# Fitting a minibinder to an SCP2 domain

A lone tyrosine stands out among the aliphatic, polar and acidic side chains at this site on the target, an SCP2 domain-containing protein. The binder is a helical miniprotein of 63 residues. All structures and binding effects here are a computer model's educated guesses, not measurements.

Target sequence: MVSQEVIDKLKKLREKEQPDTSDALTLFKLFQQIAEEEEEIQEELEDLDEIVIQNSYSDEDFKYWVKLGEGKFEVGEGEAEEPSVTMEAKAETWAGLGNGDLDATSAYMAGDLEIEGNLQDAIAYGEVLDLIREIIDESEE

Starting binder, the first lead: SELRREFYRQLREVNEEDNGLTKEQKRERLIRIGEDYKARVGGAQKQQASELVAMRIKALDSQ

A model of the two together, with the target as the first chain:
Amino acid sequence: MVSQEVIDKLKKLREKEQPDTSDALTLFKLFQQIAEEEEEIQEELEDLDEIVIQNSYSDEDFKYWVKLGEGKFEVGEGEAEEPSVTMEAKAETWAGLGNGDLDATSAYMAGDLEIEGNLQDAIAYGEVLDLIREIIDESEE
Amino acid sequence: SELRREFYRQLREVNEEDNGLTKEQKRERLIRIGEDYKARVGGAQKQQASELVAMRIKALDSQ
Repeated sequence: MVSQEVIDKLKKLREKEQPDTSDALTLFKLFQQIAEEEEEIQEELEDLDEIVIQNSYSDEDFKYWVKLGEGKFEVGEGEAEEPSVTMEAKAETWAGLGNGDLDATSAYMAGDLEIEGNLQDAIAYGEVLDLIREIIDESEE
Repeated sequence: SELRREFYRQLREVNEEDNGLTKEQKRERLIRIGEDYKARVGGAQKQQASELVAMRIKALDSQ
């Protein structure tokens, strides 16, 4: 069960009318906290080898990385040294993915989200994010 | 949901297992898992499932 404090922070983030690229870090730091506290997410992460995701913007000078697997979910700003997957999209696409207006698989299939590297790792990453979002939704009801 | 989590787990296990299956056999399993799940869900979930299976097949072919 996600704490009310985290739920409140997620609601504030979703309610911003003018999101900026640093909001992705805020969101993923909250996801990191949820992954640390939720047993269901920990179980999924323990079943995965380490995956390193490099997220980039095609129209902004901003990058962040996500490391997940082996029981961990971590985020940081900048470039990872050896990403297994690189993901790139315009800021508008990233905002839609972050607020739930766009589905990541659909965006990839449409060509709005560019994915390079280990595609199986990219899919596993998306599935973990879907599980985190499902727990958030259950906690808000 | 438990149904969606089981679906994701089934798909992941096909691609990760070193079980002696050929790529074509794995592809057929992915398709079957997708059809079974789609029989139990509606509308947008069917389309999302079809897209995810296609993406898993594409990932398999890139190995």

## 1. E51D

Binder E51, in helix 3, hydrogen-bonds to target S106 and lies near the like-charged D103. Does the E51D candidate bind more tightly than the current lead?

Yes, it is predicted to, and it becomes the lead. D51 keeps the hydrogen bond and adds packing on target T105, while binder K58 loses its hydrogen bond to target Y108. D103 remains close, so a snugger fit is a likelier cause than relief of repulsion.

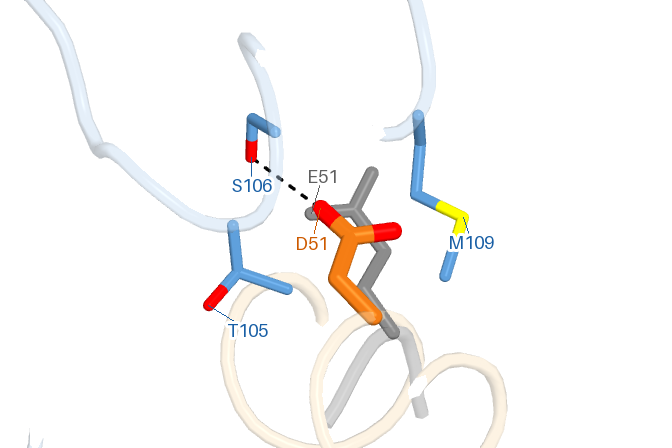
E51D, with the old side chain gray, the new one orange, and target T105, S106 and M109 blue. Only one of the repeated predictions is pictured each time, with dashes for its possible hydrogen bonds; only those that persist from model to model count as bonds in the text.

## 2. S1H+K58L

The backbone of the binder's terminal S1 hydrogen-bonds to target E134, and K58 in helix 3 rests against target Y108 and L119. Is S1H+K58L worth pursuing?

No, it is predicted to bind worse, and the lead stays. The candidate has no reliable placement on the target, and either replacement could be responsible.

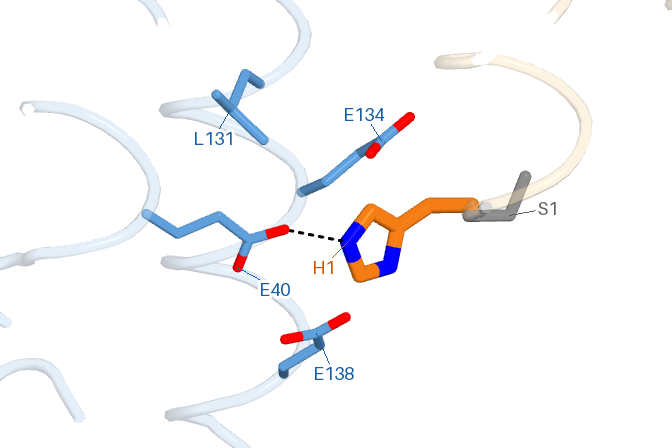
S1H beside target E40, L131, E134 and E138.

## 3. R4D+N15M

In binder helix 1, R4 forms a salt bridge with target E134, and N15 touches target Q120. What happens to binding with R4D+N15M?

Predicted binding gets far weaker, and the pair is dropped. The new contacts are uncertain. An aspartate facing an acidic surface plausibly turns attraction into repulsion, though N15M may share the blame.

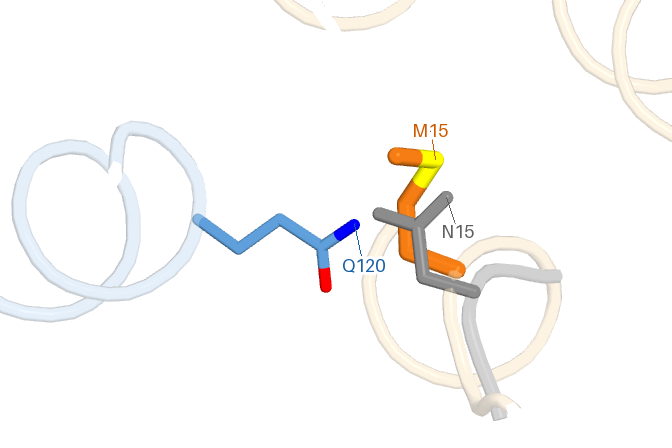
N15M near target Q120, with the candidate laid onto the earlier design's pose.

## 4. R56Y

Binder R56, in helix 3, lies against target I123 and forms a salt bridge with E127. Does R56Y make the binder stickier?

No, it is modelled as about equally sticky, so the lead stands. Y56 still covers I123 and hydrogen-bonds to E127, while binder N15 slips off target Q120. The charge at position 56 seems dispensable when other contacts substitute.

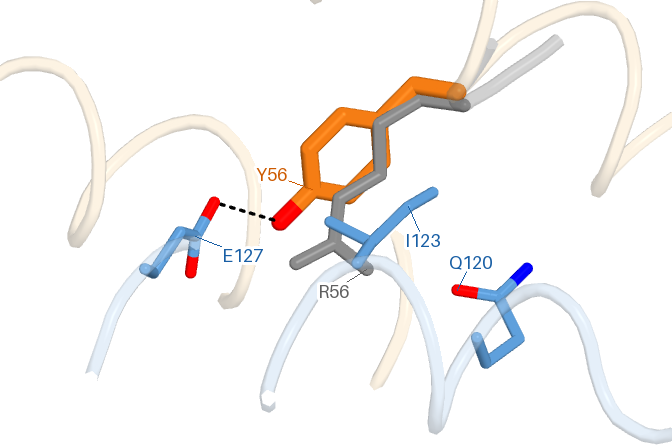
R56Y with target Q120, I123 and E127.

## 5. Y8H+R12M

In binder helix 1, Y8 leans on target E127 and hydrogen-bonds to D130, while R12 forms salt bridges with target E44 and E127. Is Y8H+R12M good or bad for binding?

Bad, by prediction, and it is set aside. No dependable pose emerges. Methionine cannot form salt bridges and histidine has less reach than tyrosine, but their effects cannot be separated here.

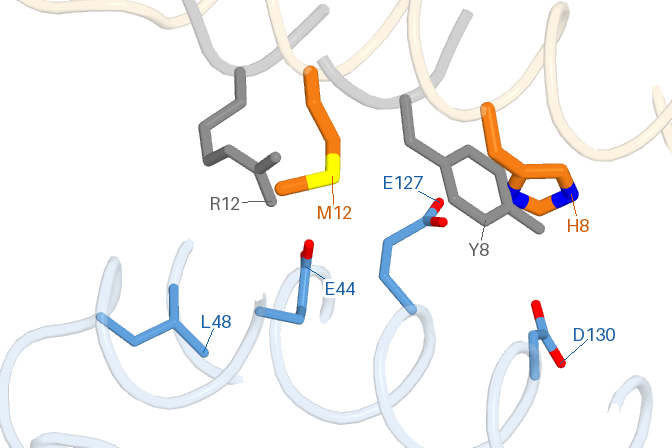
Y8H+R12M with target E44, L48, E127 and D130.

## 6. R56K

Binder R56 still touches target I123 and pairs with E127. Does the R56K candidate retain, exceed or fall short of the current lead's binding?

It is predicted to fall short, so arginine stays. Its placement is uncertain. Since tyrosine is tolerated, a broad, flat group over I123 probably matters more than positive charge.

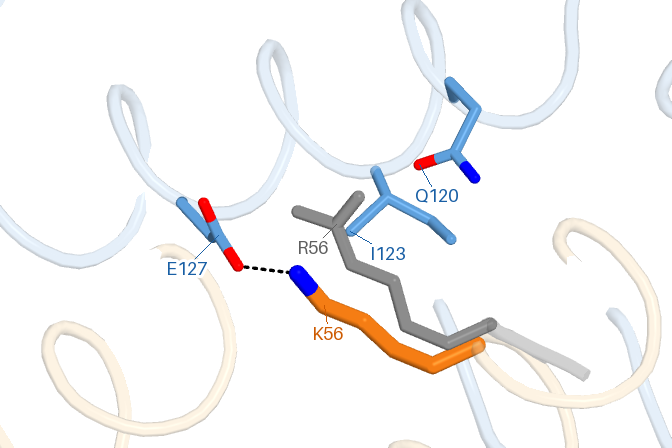
R56K with target Q120, I123 and E127.

## 7. N15Q

Binder N15, in helix 1, sits against target Q120. Does the N15Q candidate bind more tightly than the current lead?

No, it is expected to bind about as tightly, and is not kept. The longer amide only grazes Q120, suggesting that this contact contributes little.

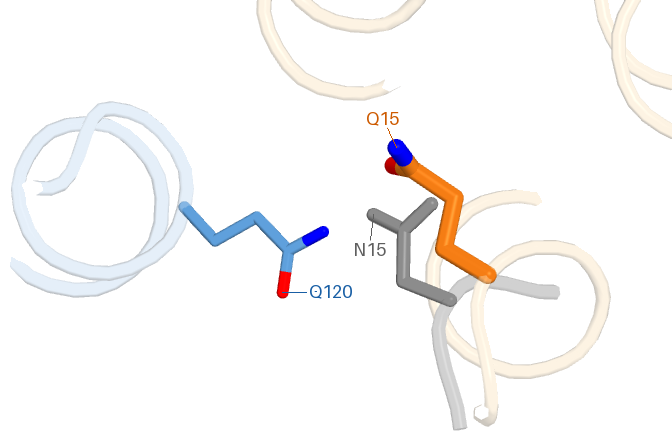
N15Q near target Q120.

## 8. N15L

N15L puts a hydrophobic side chain where binder N15 meets target Q120. Is it worth pursuing?

Not for binding, which is computed to be about unchanged, and the lead stays. L15 hardly reaches Q120, and binder A59 loses touch with that residue. Binder R4, Q48 and L52 gain contacts with target D130, D103 and T105, respectively, without evident net benefit.

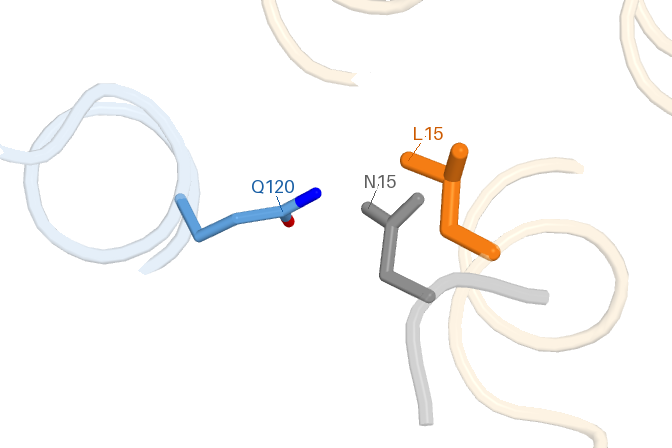
N15L near target Q120.

## 9. R4V

Binder R4, in helix 1, pairs with target E134. What happens to binding if we go with R4V?

It weakens in the prediction, so R4 remains. The model cannot place this candidate confidently. Valine is short and uncharged, so the likely cost is arginine's attraction to the acidic target helix.

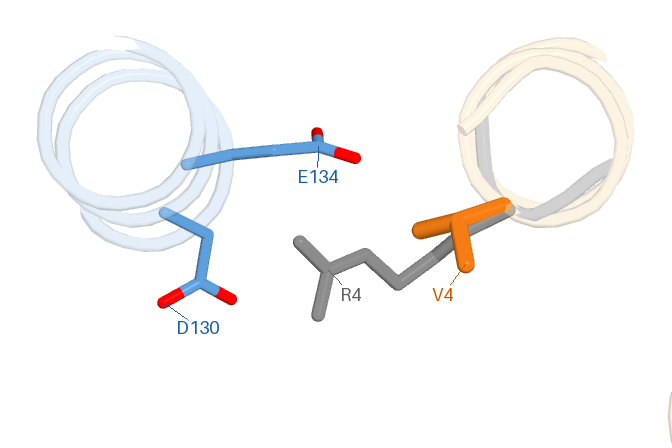
R4V near target D130 and E134, with the candidate laid onto the earlier design's pose.

## 10. R12F

Binder R12 reaches from helix 1 to the carboxylates of target E44 and E127. Does R12F make the binder stickier?

No, it is predicted to be far less sticky and is discarded. There is no trustworthy pose to inspect, but phenylalanine presumably leaves those acids without a charged partner. That also fits the candidate containing R12M.

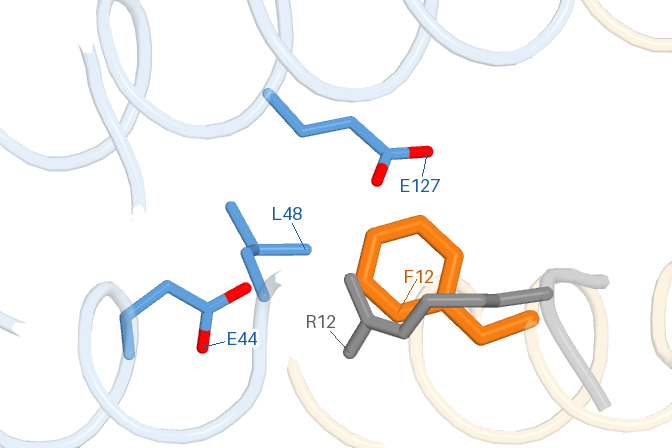
R12F near target E44, L48 and E127, with the candidate laid onto the earlier design's pose.

## 11. S62Q

Binder S62, at the end of helix 3, only brushes target L119. Is S62Q good or bad for binding?

Good: the predicted gain is large, and this is the new lead. Q62 rests on L119 and hydrogen-bonds to the target backbone at G117 and L119. Binder R4 also gains a salt bridge with target D130. Glutamine probably spans a gap that serine cannot, fastening this end of the helix.

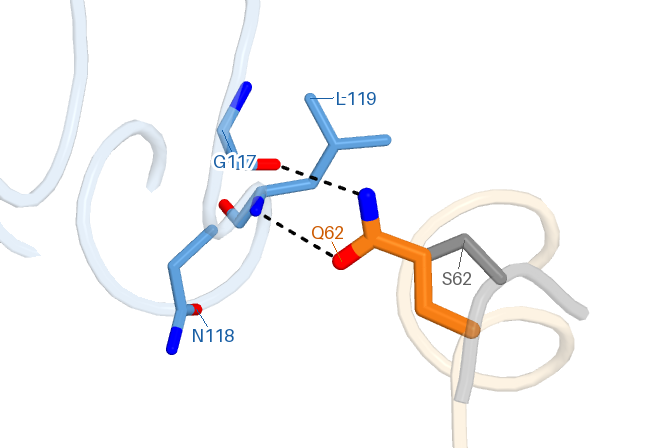
S62Q with target G117, N118 and L119.

## 12. E2R+S50D

Neither E2 in binder helix 1 nor S50 in helix 3 touches the target consistently. Does E2R+S50D retain, exceed or fall short of the current lead's binding?

It exceeds it in the model, and both replacements are kept. Neither new residue makes a stable contact, though binder R4 picks up a salt bridge with target E134. Direct contacts explain little here; a more positive helix 1 may suit the acidic surface.

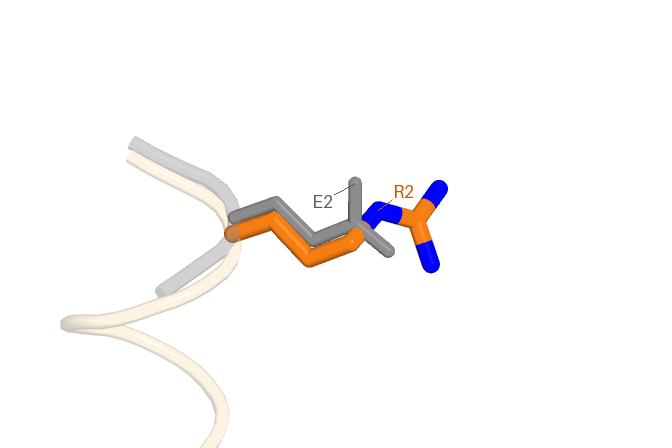
E2R, with no target residue close enough to draw.

## 13. S1Y+Q62M

The backbone of binder S1 hydrogen-bonds to target E134, and binder Q62 bonds to the target backbone at G117 and L119. Does S1Y+Q62M bind more tightly than the current lead?

No, far less tightly by prediction, and the lead is unchanged. Y1 spreads over target E40, L131, E134 and I135, and helix 1's salt bridges rearrange. M62 still touches L119 but lacks the hydrogen bonds. Their loss is a plausible cause, although S1Y may contribute.

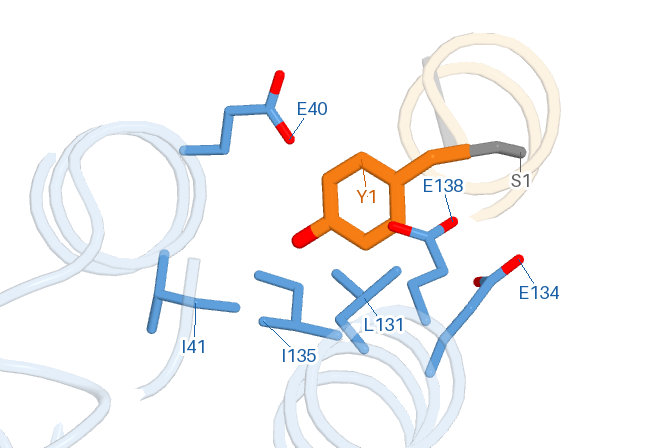
S1Y with target E40, L131, E134 and I135, the old binder laid onto the new pose.

## 14. N15A

In the current lead, N15 of helix 1 scarcely meets target Q120. Is N15A worth pursuing?

Yes, it is predicted to bind better and takes the lead. A15 also just skims Q120, and binder R4 loses its bridge to target E134, so contacts do not explain the gain. Alanine's strong helical preference may steady the binder.

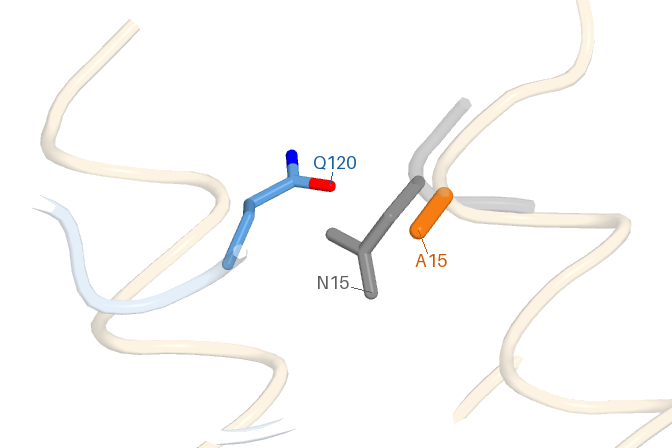
N15A near target Q120.

## 15. R5L+R56W

Binder R5, in helix 1, pairs with target E40 and E134 and lies against L131. Binder R56 touches target I123 and pairs with E127. What happens to binding with R5L+R56W?

It improves in the prediction, and both replacements carry forward. L5 nestles against target D130, L131 and E134, while W56 covers Q120 and I123. Binder R2 now pairs with target E40 and E138, although binder R12 loses target E44. Better nonpolar packing may outweigh the lost salt bridges, but neither replacement can be credited alone.

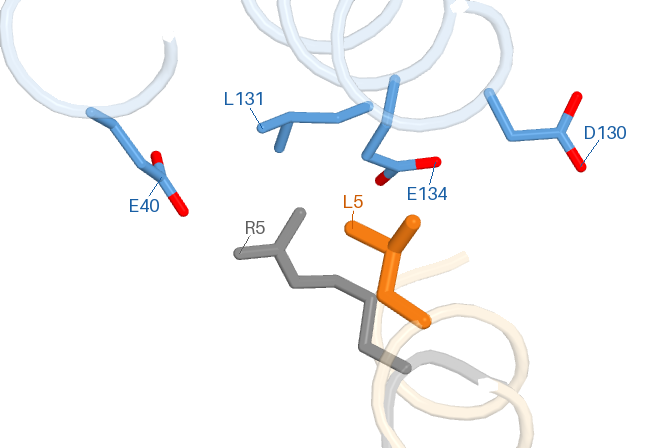
R5L with target E40, D130, L131 and E134.

## 16. Q45E

Binder Q45, in helix 3, has no lasting target contact. Does Q45E make the binder stickier?

No, computed stickiness is about equal, and Q45 stays. E45 is also out of contact, which probably explains why the added charge matters little.

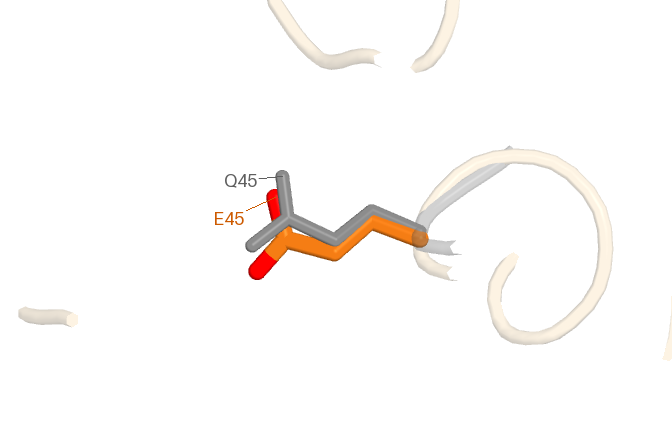
Q45E, with no target residue near enough to show.

## 17. R40K+W56Y

Binder R40, in helix 2, makes no steady contact, while W56 rests on target Q120 and I123. Is R40K+W56Y good or bad for binding?

Neither, according to the prediction, so the lead holds. Y56 keeps only I123, and binder S1 and E16 lose hydrogen bonds to target E134 and Q120, respectively. Binder Y8 gains contact with target G126. The smaller ring apparently covers I123 well enough.

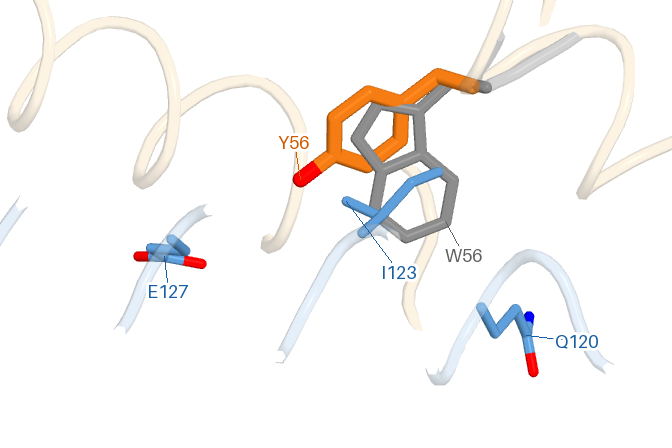
W56Y with target Q120, I123 and E127.

## 18. R40K

Binder R40 lies outside the interface. Does R40K alone retain, exceed or fall short of the current lead's binding?

It is predicted to retain it, and is not adopted. K40 likewise makes no steady contact. This suggests that W56Y in the previous candidate is roughly neutral too.

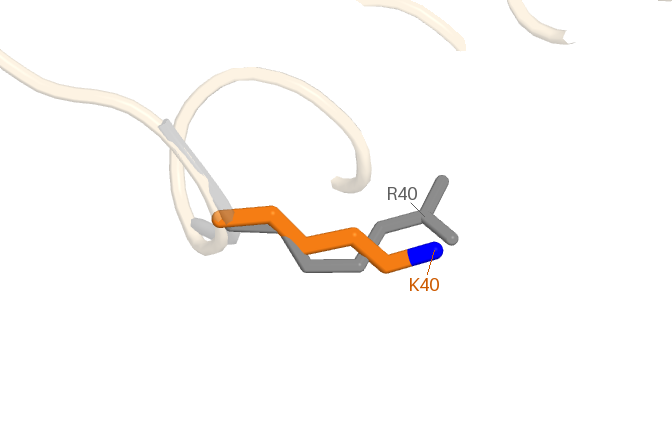
R40K, with no target residue close enough to draw.

## The resulting binder

The best design is candidate 15, which carries E2R+R5L+N15A+S50D+E51D+R56W+S62Q. It is predicted to bind far better than the start, with a confidently modelled interface.

Final sequence: SRLRLEFYRQLREVAEEDNGLTKEQKRERLIRIGEDYKARVGGAQKQQADDLVAMWIKALDQQ

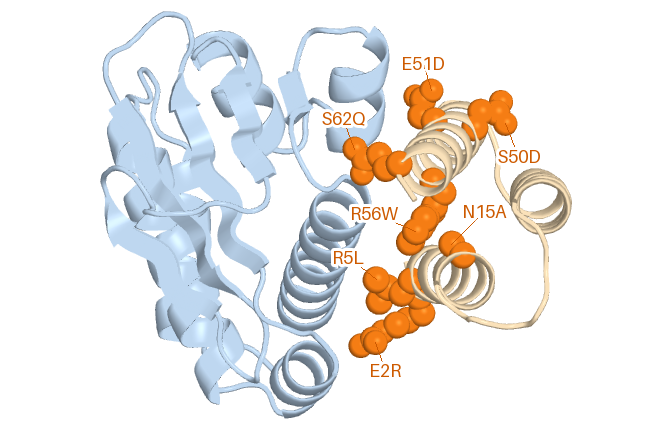
The final complex, with the target pale blue, the binder pale orange and side chains that differ from the start as orange spheres.

## What this target wants

Along binder helix 1, the predictions favor arginines facing the target's acids: R12 at E127, R4 at D103 and D130, and R2 at E40 and E138. Between them, binder L5 meets target L131 and Y8 hydrogen-bonds to target D130. Position 15, at the rim, does best with alanine.

Along helix 3, they favor packing secured by polar contacts. Binder M55, K58 and A59 together cover target Y108, M109, L119 and I123. Position 56 suits a large, flat group, whether tryptophan, tyrosine or arginine. On either side, the binder's short D51 hydrogen-bonds to target S106, and its longer Q62 reaches the target backbone at G117 and L119.

The predictions argue against removing the positive charge at binder positions 4 or 12, against lysine at 56, and probably against giving up the amide at 62.